Minibinder design against a transglutaminase-like domain-containing protein

The target is a transglutaminase-like domain-containing protein from the Terrabacteria group, or possibly one domain of it.

Target sequence: MTIKDIKTPDDILNFMKENIRYGWLDINDEEHIGNLENIRRLYRTASIEETLEHKLGTCIEQVNLMHYFLDMLGIPNKMFCTRVYEKDDFNDLDAEEHMHCFVLYYQDTKEGKVHQIEHPDWERVDIYHFTSEKEAIEKINAIYEKKADGVARPVTEYPTVIPNQTFKEFNAYINSFDNSKQK

Starting binder sequence: MSEEMRRLLEEIVEYRAQLKPLHAELDELERQLKAVEGKDSPEAKRLEAEIEELGEFVRGVQRQALPVIDEYKELKAASGGAGDDEEQARILRR

Co-folded model of the target and the binder:
């Protein structure tokens, strides 16, 4: 299927499954496919154009691309990032926390009112349905905690992905929206 | 390094010592589960239940540790001290 064939959230999921591989672009514009070696040091965020051109993204780029398609369809949606202290992070107090991103879209259907398109790079790839944003966030965080053998913080909503950010810069960007200090 | 930072770091060391054998036990259970044929077998289901129970306990300890780690990191950032890194390494080395 092509971009012109995208008419529904299910089409978005199918487009992602057919066209986008898990991987990343580095600070020297080189592709890394299916290999996370040195990612924290060499990674940079990719633009929508680069993601489509290379057919390649981590959860950050894949979530951003799905957000882009949801916007194209006029479907309200939000991007969220959770910071996860994974098992290994408890051994390195100076390491940046791991981040997992997801997108929720908002549509009243008989399956629910809030929906997640899970990105295609793991076995849970599907659309999941929830009755509320709170329920979705709680359940998604619990899933990430179990996967990581770790603890997920309250999620942070963010508006966009800025291209060419390093891992450290993206983490700092997400932290600038951190709602953990709200009243 | 301030006395409060040192106290927090000592507490973090205690949490790491507690978590290490628990993570090793989880890793072993997950290895055993991967070796079992058939995801619906009674053995697989028993291992999954053990992993879930131990995992929830481990996460409980991690949740207790995380605010201590956060407070330590906040104080360290506010102090701006490269001497804090050297002292941190010494205490973690134990």
């Amino acid at each position: 299927m092509t971009i012109k064939d995208i008419k529904t959230p299910d089409d978005i999921l199918n487009f992602m499954k057919e066209n986008i591989r898990y991987g990343w672009l580095d600070i020297n514009d080189e592709e890394h496919i299916g290999n996370l070696e040195n990612i924290r040091r060499l990674y940079r965020t990719a633009s929508i154009e680069e993601t489509l051109e290379h057919k390649l993204g981590t959860c950050i780029e894949q979530v951003n691309l799905m957000h882009y398609f949801l916007d194209m369809l006029g479907i309200p949606n939000k991007m969220f990032c959770t910071r996860v202290y994974e098992k290994d992070d408890f051994n390195d107090l100076d390491a940046e926390e791991h981040m997992h991103c997801f997108v929720l879209y908002y549509q009243d259907t008989k399956e629910g009112k809030v929906h997640q398109i899970e990105h295609p790079d793991w076995e849970r790839v599907d659309i999941y349905h929830f009755t509320s944003e709170k329920e979705a966030i709680e359940k998604i965080n619990a899933i990430y905690e179990k996967k990581a053998d770790g603890v997920a913080r309250p999620v942070t909503e963010y508006p966009t992905v800025i291209p060419n950010q390093t891992f450290k810069e993206f983490n700092a960007y997400i932290n600038s929206f951190d709602n953990s200090k709200q009243k | 390094m301030s006395e409060e930072m040192r106290r927090l770091l000592e507490e973090i060391v205690e949490y790491r010592a507690q978590l290490k054998p628990l993570h090793a036990e989880l890793d072993e259970l997950e290895r055993q589960l991967k070796a079992v044929e058939g995801k619906d077998s009674p053995e697989a289901k028993r291992l999954e239940a053990e992993i879930e129970e131990l995992g929830e306990f481990v996460r409980g300890v991690q949740r207790q540790a995380l605010p201590v780690i956060d407070e330590y990191k906040e104080l360290k950032a506010a102090s701006g001290g490269a001497g804090d890194d050297e002292e941190q390494a010494r205490i973690l080395r134990r």

All structures and outcomes here are computed, and none has been checked by experiment.

The first variant, E52T+R59E, comes out behind the starting design in the prediction. On the binder's second helix, R59 lies against target E145 and G150, whereas E59 puts a negative charge beside E145, where repulsion is plausible. T52 gives up only a faint contact with target K146. The replacements are not tested separately, and the starting design remains the running best.

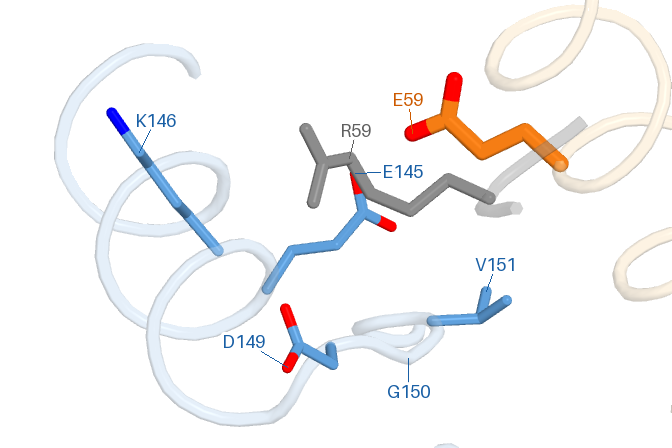
R59E near target E145, K146, D149, G150 and V151, with the old side chain in gray, the new one in orange and target residues in blue. Throughout, dashed lines are the polar contacts of just the one model drawn; only those that persist from model to model count as bonds in the text.

With E30R+Q64K, the modelled interaction gets stronger. E30, on the binder's first helix, sits near the like charge of target D149. R30 turns that pairing into a salt bridge, although it also approaches the positive target K87. Binder position 64 has no lasting target contact with either side chain, so the charge reversal is the likelier cause. Both replacements enter the running best.

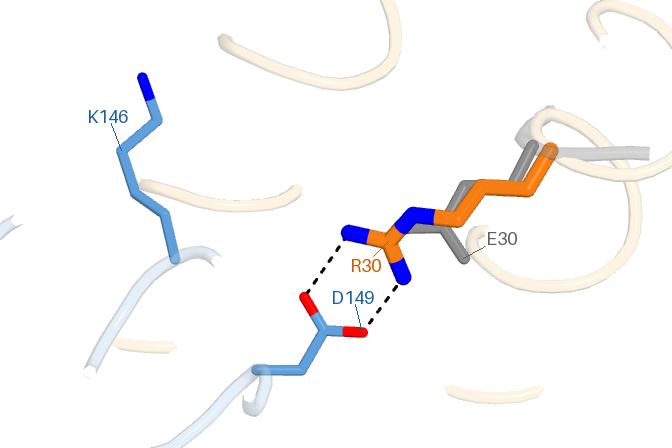
E30R beside target K146 and D149.

E52D leaves predicted binding about level. In the running best, binder E52 forms a salt bridge with target K146, which the shorter aspartate does not maintain. That bridge appears to contribute little, and the replacement is not kept.

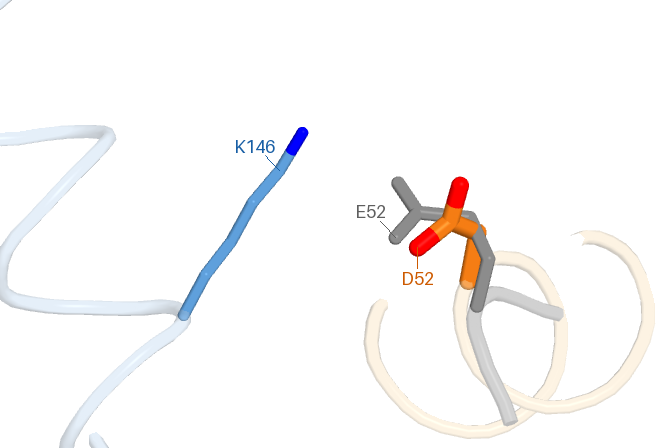
E52D beside target K146.

The variant L26K+V58I is predicted to bind more weakly. On the first helix, L26 only grazes target D149, while K26 forms a salt bridge with it. Binder position 58 makes no consistent contact with the target before or after. These contacts do not explain the setback, and the running best is unchanged.

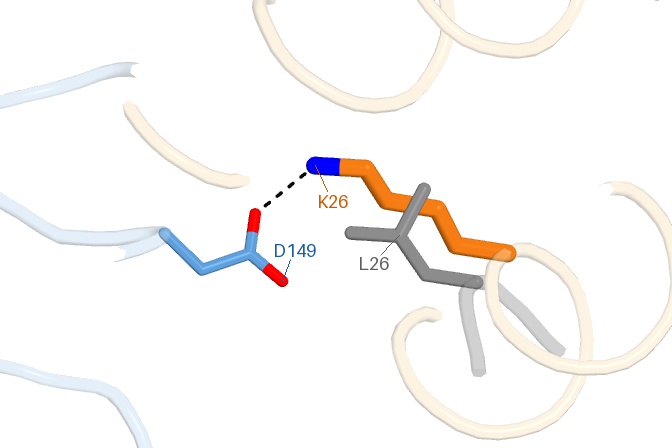
L26K beside target D149.

Q62F+L66D, both on the second helix, comes out behind in the prediction. Binder Q62 touches target F90 and hydrogen-bonds to the backbone of D149. F62 spreads over target Y85, E86, F90 and D149 through V151, but its ring cannot make that bond. Binder D66 gains a salt bridge with target R153 and still touches Y85, while losing the leucine's contact with V151. The new contacts may not repay the lost hydrogen bond and nonpolar surface, and the pair is dropped.

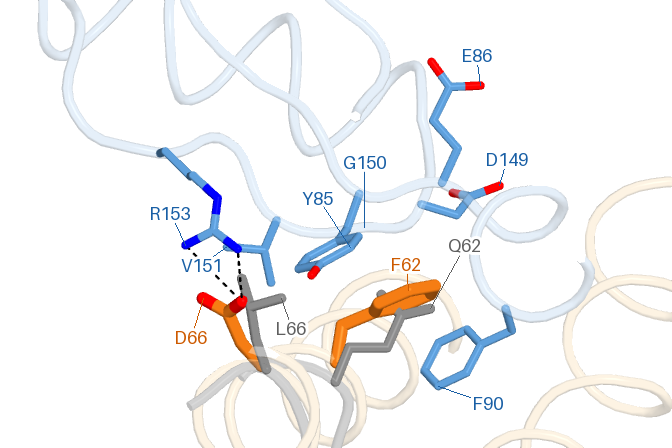
Q62F and L66D among target Y85, E86, F90, D149, G150, V151 and R153.

L26K+K76R is predicted to bind more tightly. Binder K26 again bridges to target D149. Further along the interface, binder R76 keeps the lysine's salt bridge with target D94, and also rests against L93 and hydrogen-bonds to its backbone, as arginine's longer reach and extra donors allow. Binder R16 gains a hydrogen bond to the backbone of target N91. Since L26K fares differently alongside V58I, the accompanying replacement seems to matter, though neither is tested alone here. K26 and R76 are both carried forward.

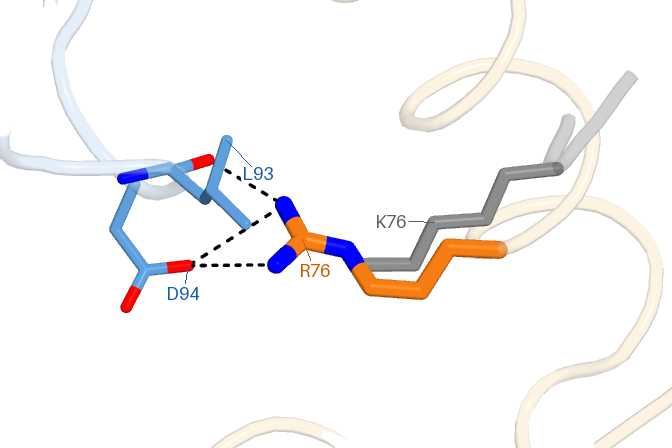
K76R beside target L93 and D94.

For Q62I+R76V, the modelled interaction gets much weaker. Binder I62 touches target Y85 and V151 but loses the contacts with F90 and G150 and the hydrogen bond to D149. The short V76 has no stable hold on the target, so the links to L93 and D94 disappear. Binder R16 also loses its bonds to the target backbone. Either replacement could be costly, and neither is kept.

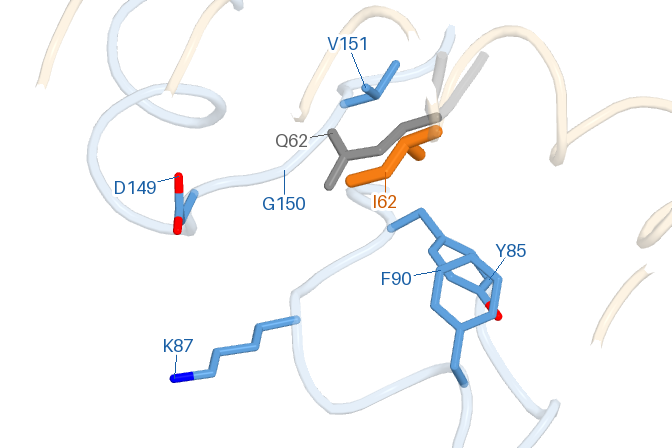
Q62I among target Y85, K87, F90, D149, G150 and V151.

The variant R16E+R76E falls far behind in the prediction. R16, on the binder's first helix, hydrogen-bonds to the backbone of target F90 and N91, whereas E16 merely brushes N91. Binder E76 trades the arginine's contacts for a like charge near target D94. This target loop seems to want hydrogen-bond donors and positive charge, and glutamate offers neither. Both arginines stay.

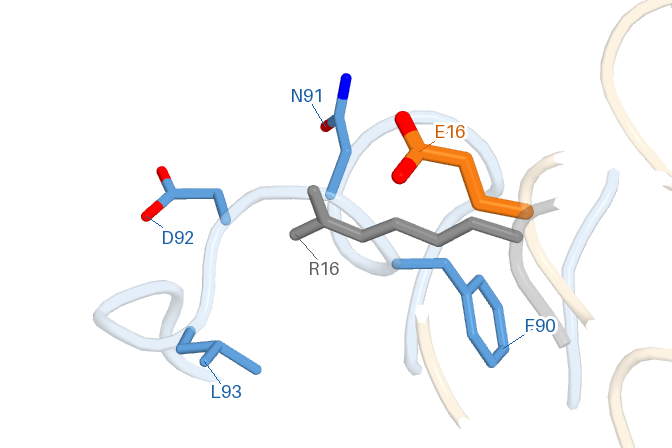
R16E beside target F90, N91, D92 and L93.

K73R, on the second helix, is predicted to bind far more weakly. Binder K73 lies against target L93 and hydrogen-bonds to the backbone of A95. R73 keeps that bond and adds another to the L93 backbone, but neither it nor binder R76 now nestles against L93. Binder R16 also loses its bond to target N91. The bulkier head group may disturb the fit along this loop despite the conserved charge, so the running best retains lysine.

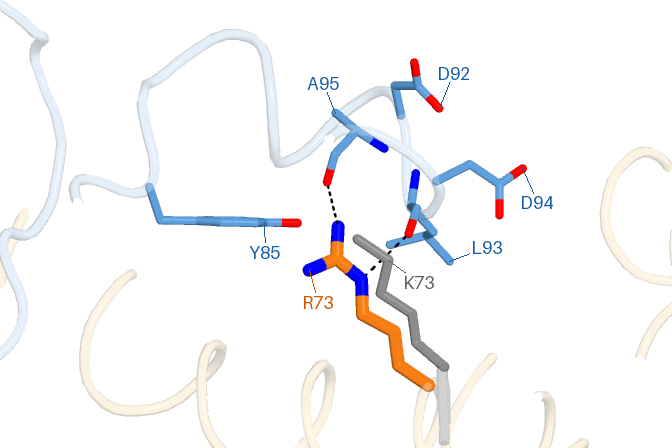
K73R beside target Y85, D92, L93, D94 and A95.

With Q62S+R76V, the modelled interaction becomes much weaker. Binder S62 only skims target F90 and V151 and lacks the hydrogen bond to D149, probably because it is too short. V76 again leaves target L93 and D94 unengaged. As R76V is shared with the Q62I variant, the cost of serine itself is unknown. The pair is discarded.

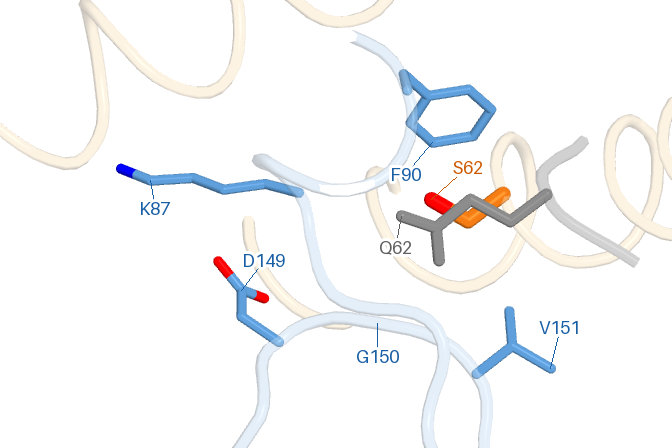
Q62S among target K87, F90, D149, G150 and V151.

I69V+D70E comes out far behind in the prediction. On the second helix, I69 touches both target Y85 and F90, while the smaller V69 reaches only F90. Binder E70 keeps the aspartate's salt bridge with target R153 and gains a hydrogen bond to Y85, but comes near the negative target E97. Thinner nonpolar contact and charge repulsion may both contribute, and the running best stands.

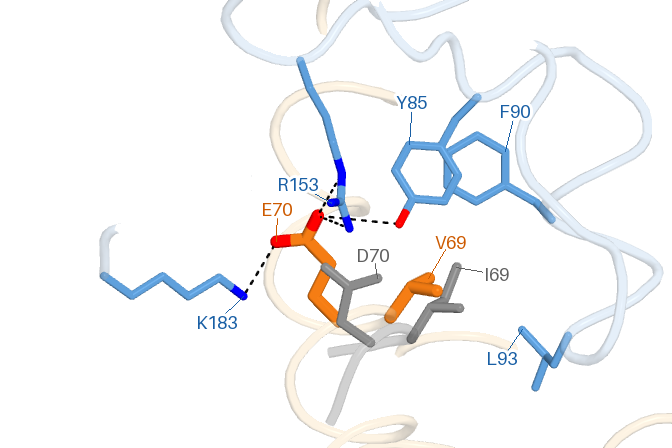
I69V and D70E among target Y85, F90, L93, R153 and K183.

R30E, which restores the starting residue, is predicted to bind much more weakly. The binder's salt bridge from this position to target D149 reverts to a pairing of like charges, and hydrogen bonds from binder R16, K73 and R76 to the target backbone are lost or rearranged. Made alone, this replacement supports the reading that positive charge at position 30 matters, even with K26 present. R30 is retained.

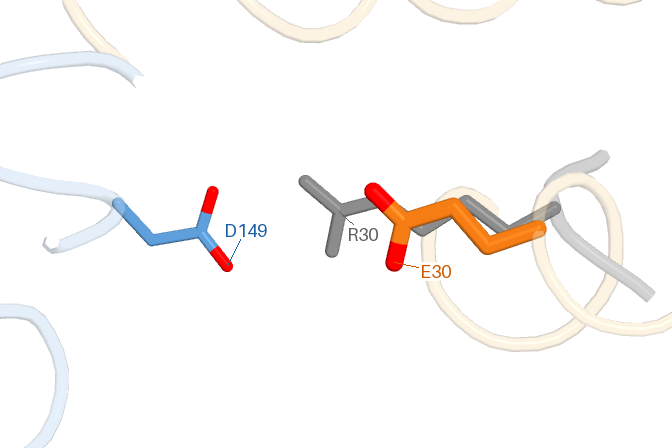
R30E beside target D149.

The variant A65D comes out ahead in the prediction. This second-helix position touches target F90 as either alanine or aspartate, and no new salt bridge or hydrogen bond to the target appears. The contacts therefore leave the gain unexplained. D65 joins the running best.

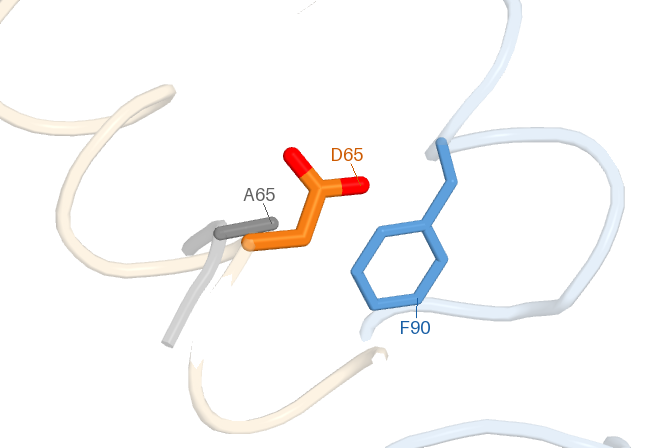
A65D beside target F90.

Q62Y makes the modelled interaction far weaker. Binder Y62 touches target Y85, E86, D149 and G150 and hydrogen-bonds to the backbone of K87. It gives up the glutamine's bond to the D149 backbone and its contacts with F90 and V151, and binder R16 lets go of target N91. This single replacement suggests that glutamine's particular fit is worth more than a broad aromatic surface, and Q62 stays.

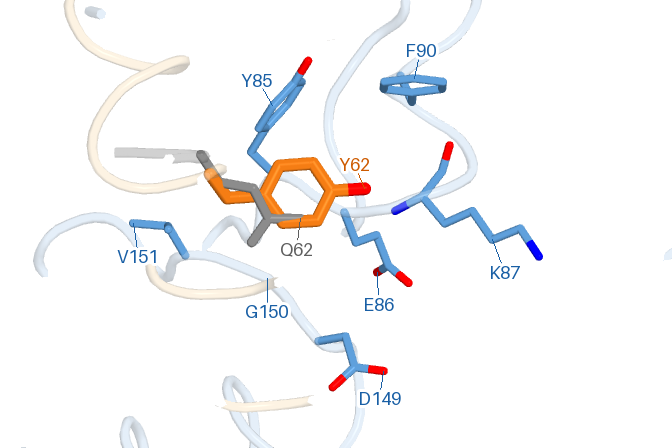
Q62Y among target Y85, E86, K87, F90, D149, G150 and V151.

R30Y+D65W is predicted to bind more weakly. Binder Y30 loses the salt bridge to target D149 and finds no lasting substitute. W65 touches target F90, as the aspartate does, while binder R16 loses its backbone bonds to F90 and N91. The missing positive charge fits the R30E result, though the large tryptophan may contribute too. Neither is kept.

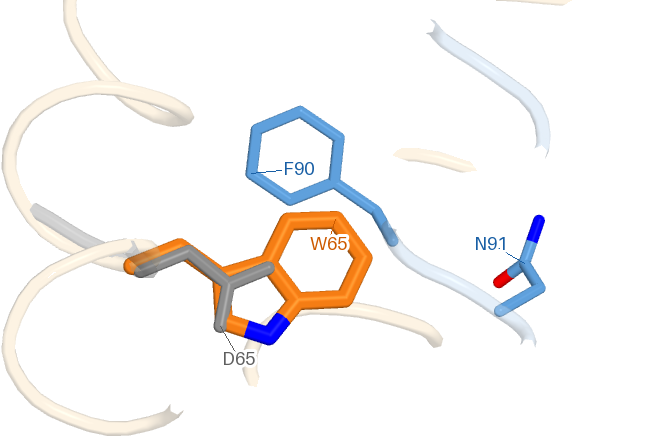
D65W beside target F90 and N91.

Q62R+L66D lands far behind in the prediction. Binder R62 turns to target Y85 and hydrogen-bonds to its backbone, leaving F90, V151 and D149. Binder L66 spans target Y85, F90 and R153, whereas D66 touches only Y85 and this time forms no salt bridge. Binder R63 also loses its bridge to target E145. The pair seems to loosen the middle of the interface and is not carried forward.

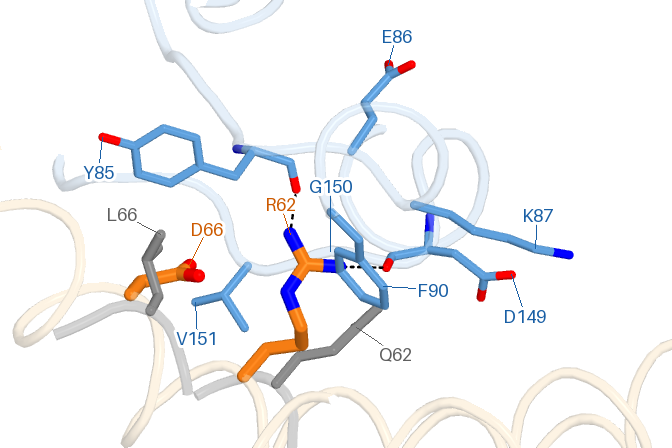
Q62R and L66D among target Y85, E86, K87, F90, D149, G150 and V151.

With R16L+R76K, the modelled interaction weakens. Binder L16 lies against target F90 and N91, but its side chain cannot hydrogen-bond to their backbone. K76 preserves the salt bridge with target D94 while giving up the arginine's hold on L93. The loss of backbone bonds is a plausible cause, although the two positions cannot be weighed separately. The running best is unchanged.

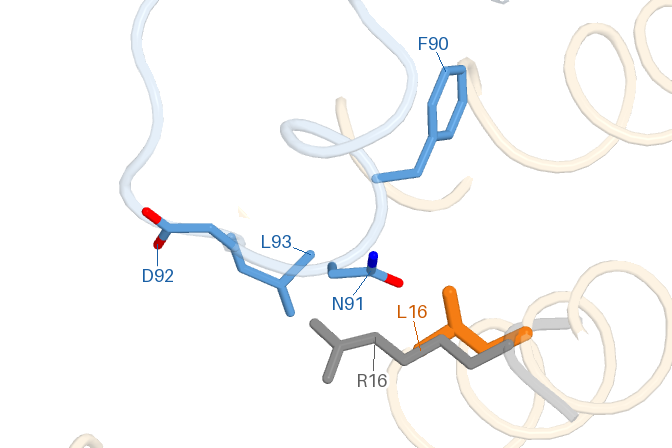
R16L beside target F90, N91, D92 and L93.

The variant L9A+L66V comes out behind in the prediction. On the first helix, A9 removes a marginal contact with target L93. Binder V66 still touches target Y85 and F90 but exchanges R153 for V151, and binder Q88 loses contact with L93. The smaller side chains may fill the interface less well or support the binder's helices less firmly. Both leucines stay.

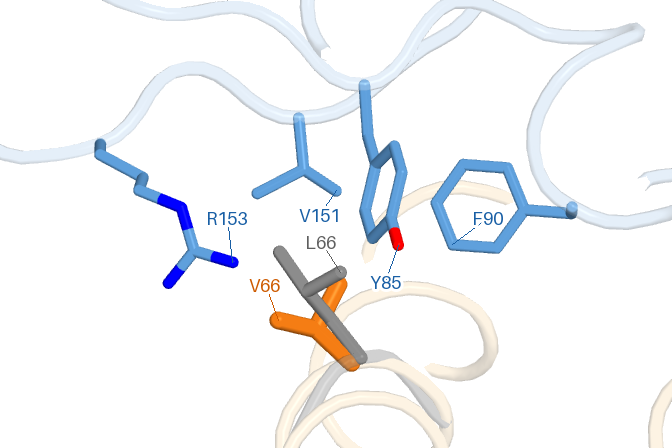
L66V among target Y85, F90, V151 and R153.

The overall best design carries L26K+E30R+Q64K+A65D+K76R. It is predicted to bind far more tightly than the starting design, and its interface is modelled with confidence.

Final binder sequence: MSEEMRRLLEEIVEYRAQLKPLHAEKDELRRQLKAVEGKDSPEAKRLEAEIEELGEFVRGVQRKDLPVIDEYKELRAASGGAGDDEEQARILRR

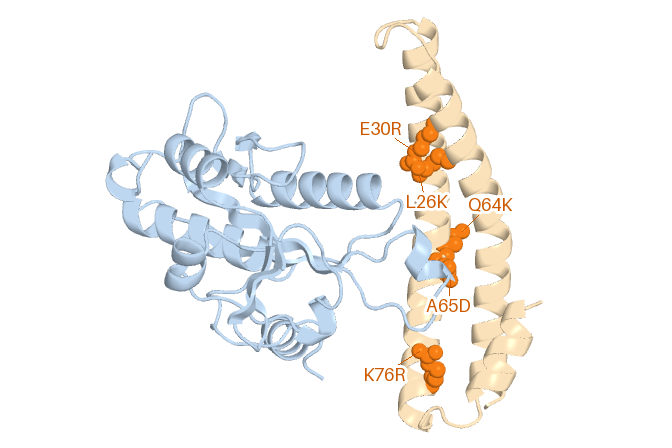
The whole final complex, with the target in pale blue, the binder in pale orange and side chains that differ from the start as orange spheres.

Against this target, the predictions favor positive charge facing D149, most clearly from binder R30, with K26 alongside. Along the target loop from F90 to A95, they favor long donors that reach the backbone: arginine at binder positions 16 and 76, the latter also pairing with target D94, and lysine at 73. In the middle, they favor Q62 for its hydrogen bond to the target D149 backbone, with L66 and I69 covering target Y85 and F90. Aspartate is preferred to alanine at binder position 65, for reasons that remain unclear. Binder D27, R63 and D70 form salt bridges with target K87, E145 and R153 respectively, while the bridge from binder E52 seems dispensable.

The predictions disfavor acidic side chains facing target D149, arginine at binder position 73 and tyrosine at 62. On weaker evidence from paired replacements, they also argue against acids facing target D94 or E145, other substitutes for Q62, loss of either arginine at 16 or 76, and smaller or charged side chains in place of L66 or a smaller one in place of I69.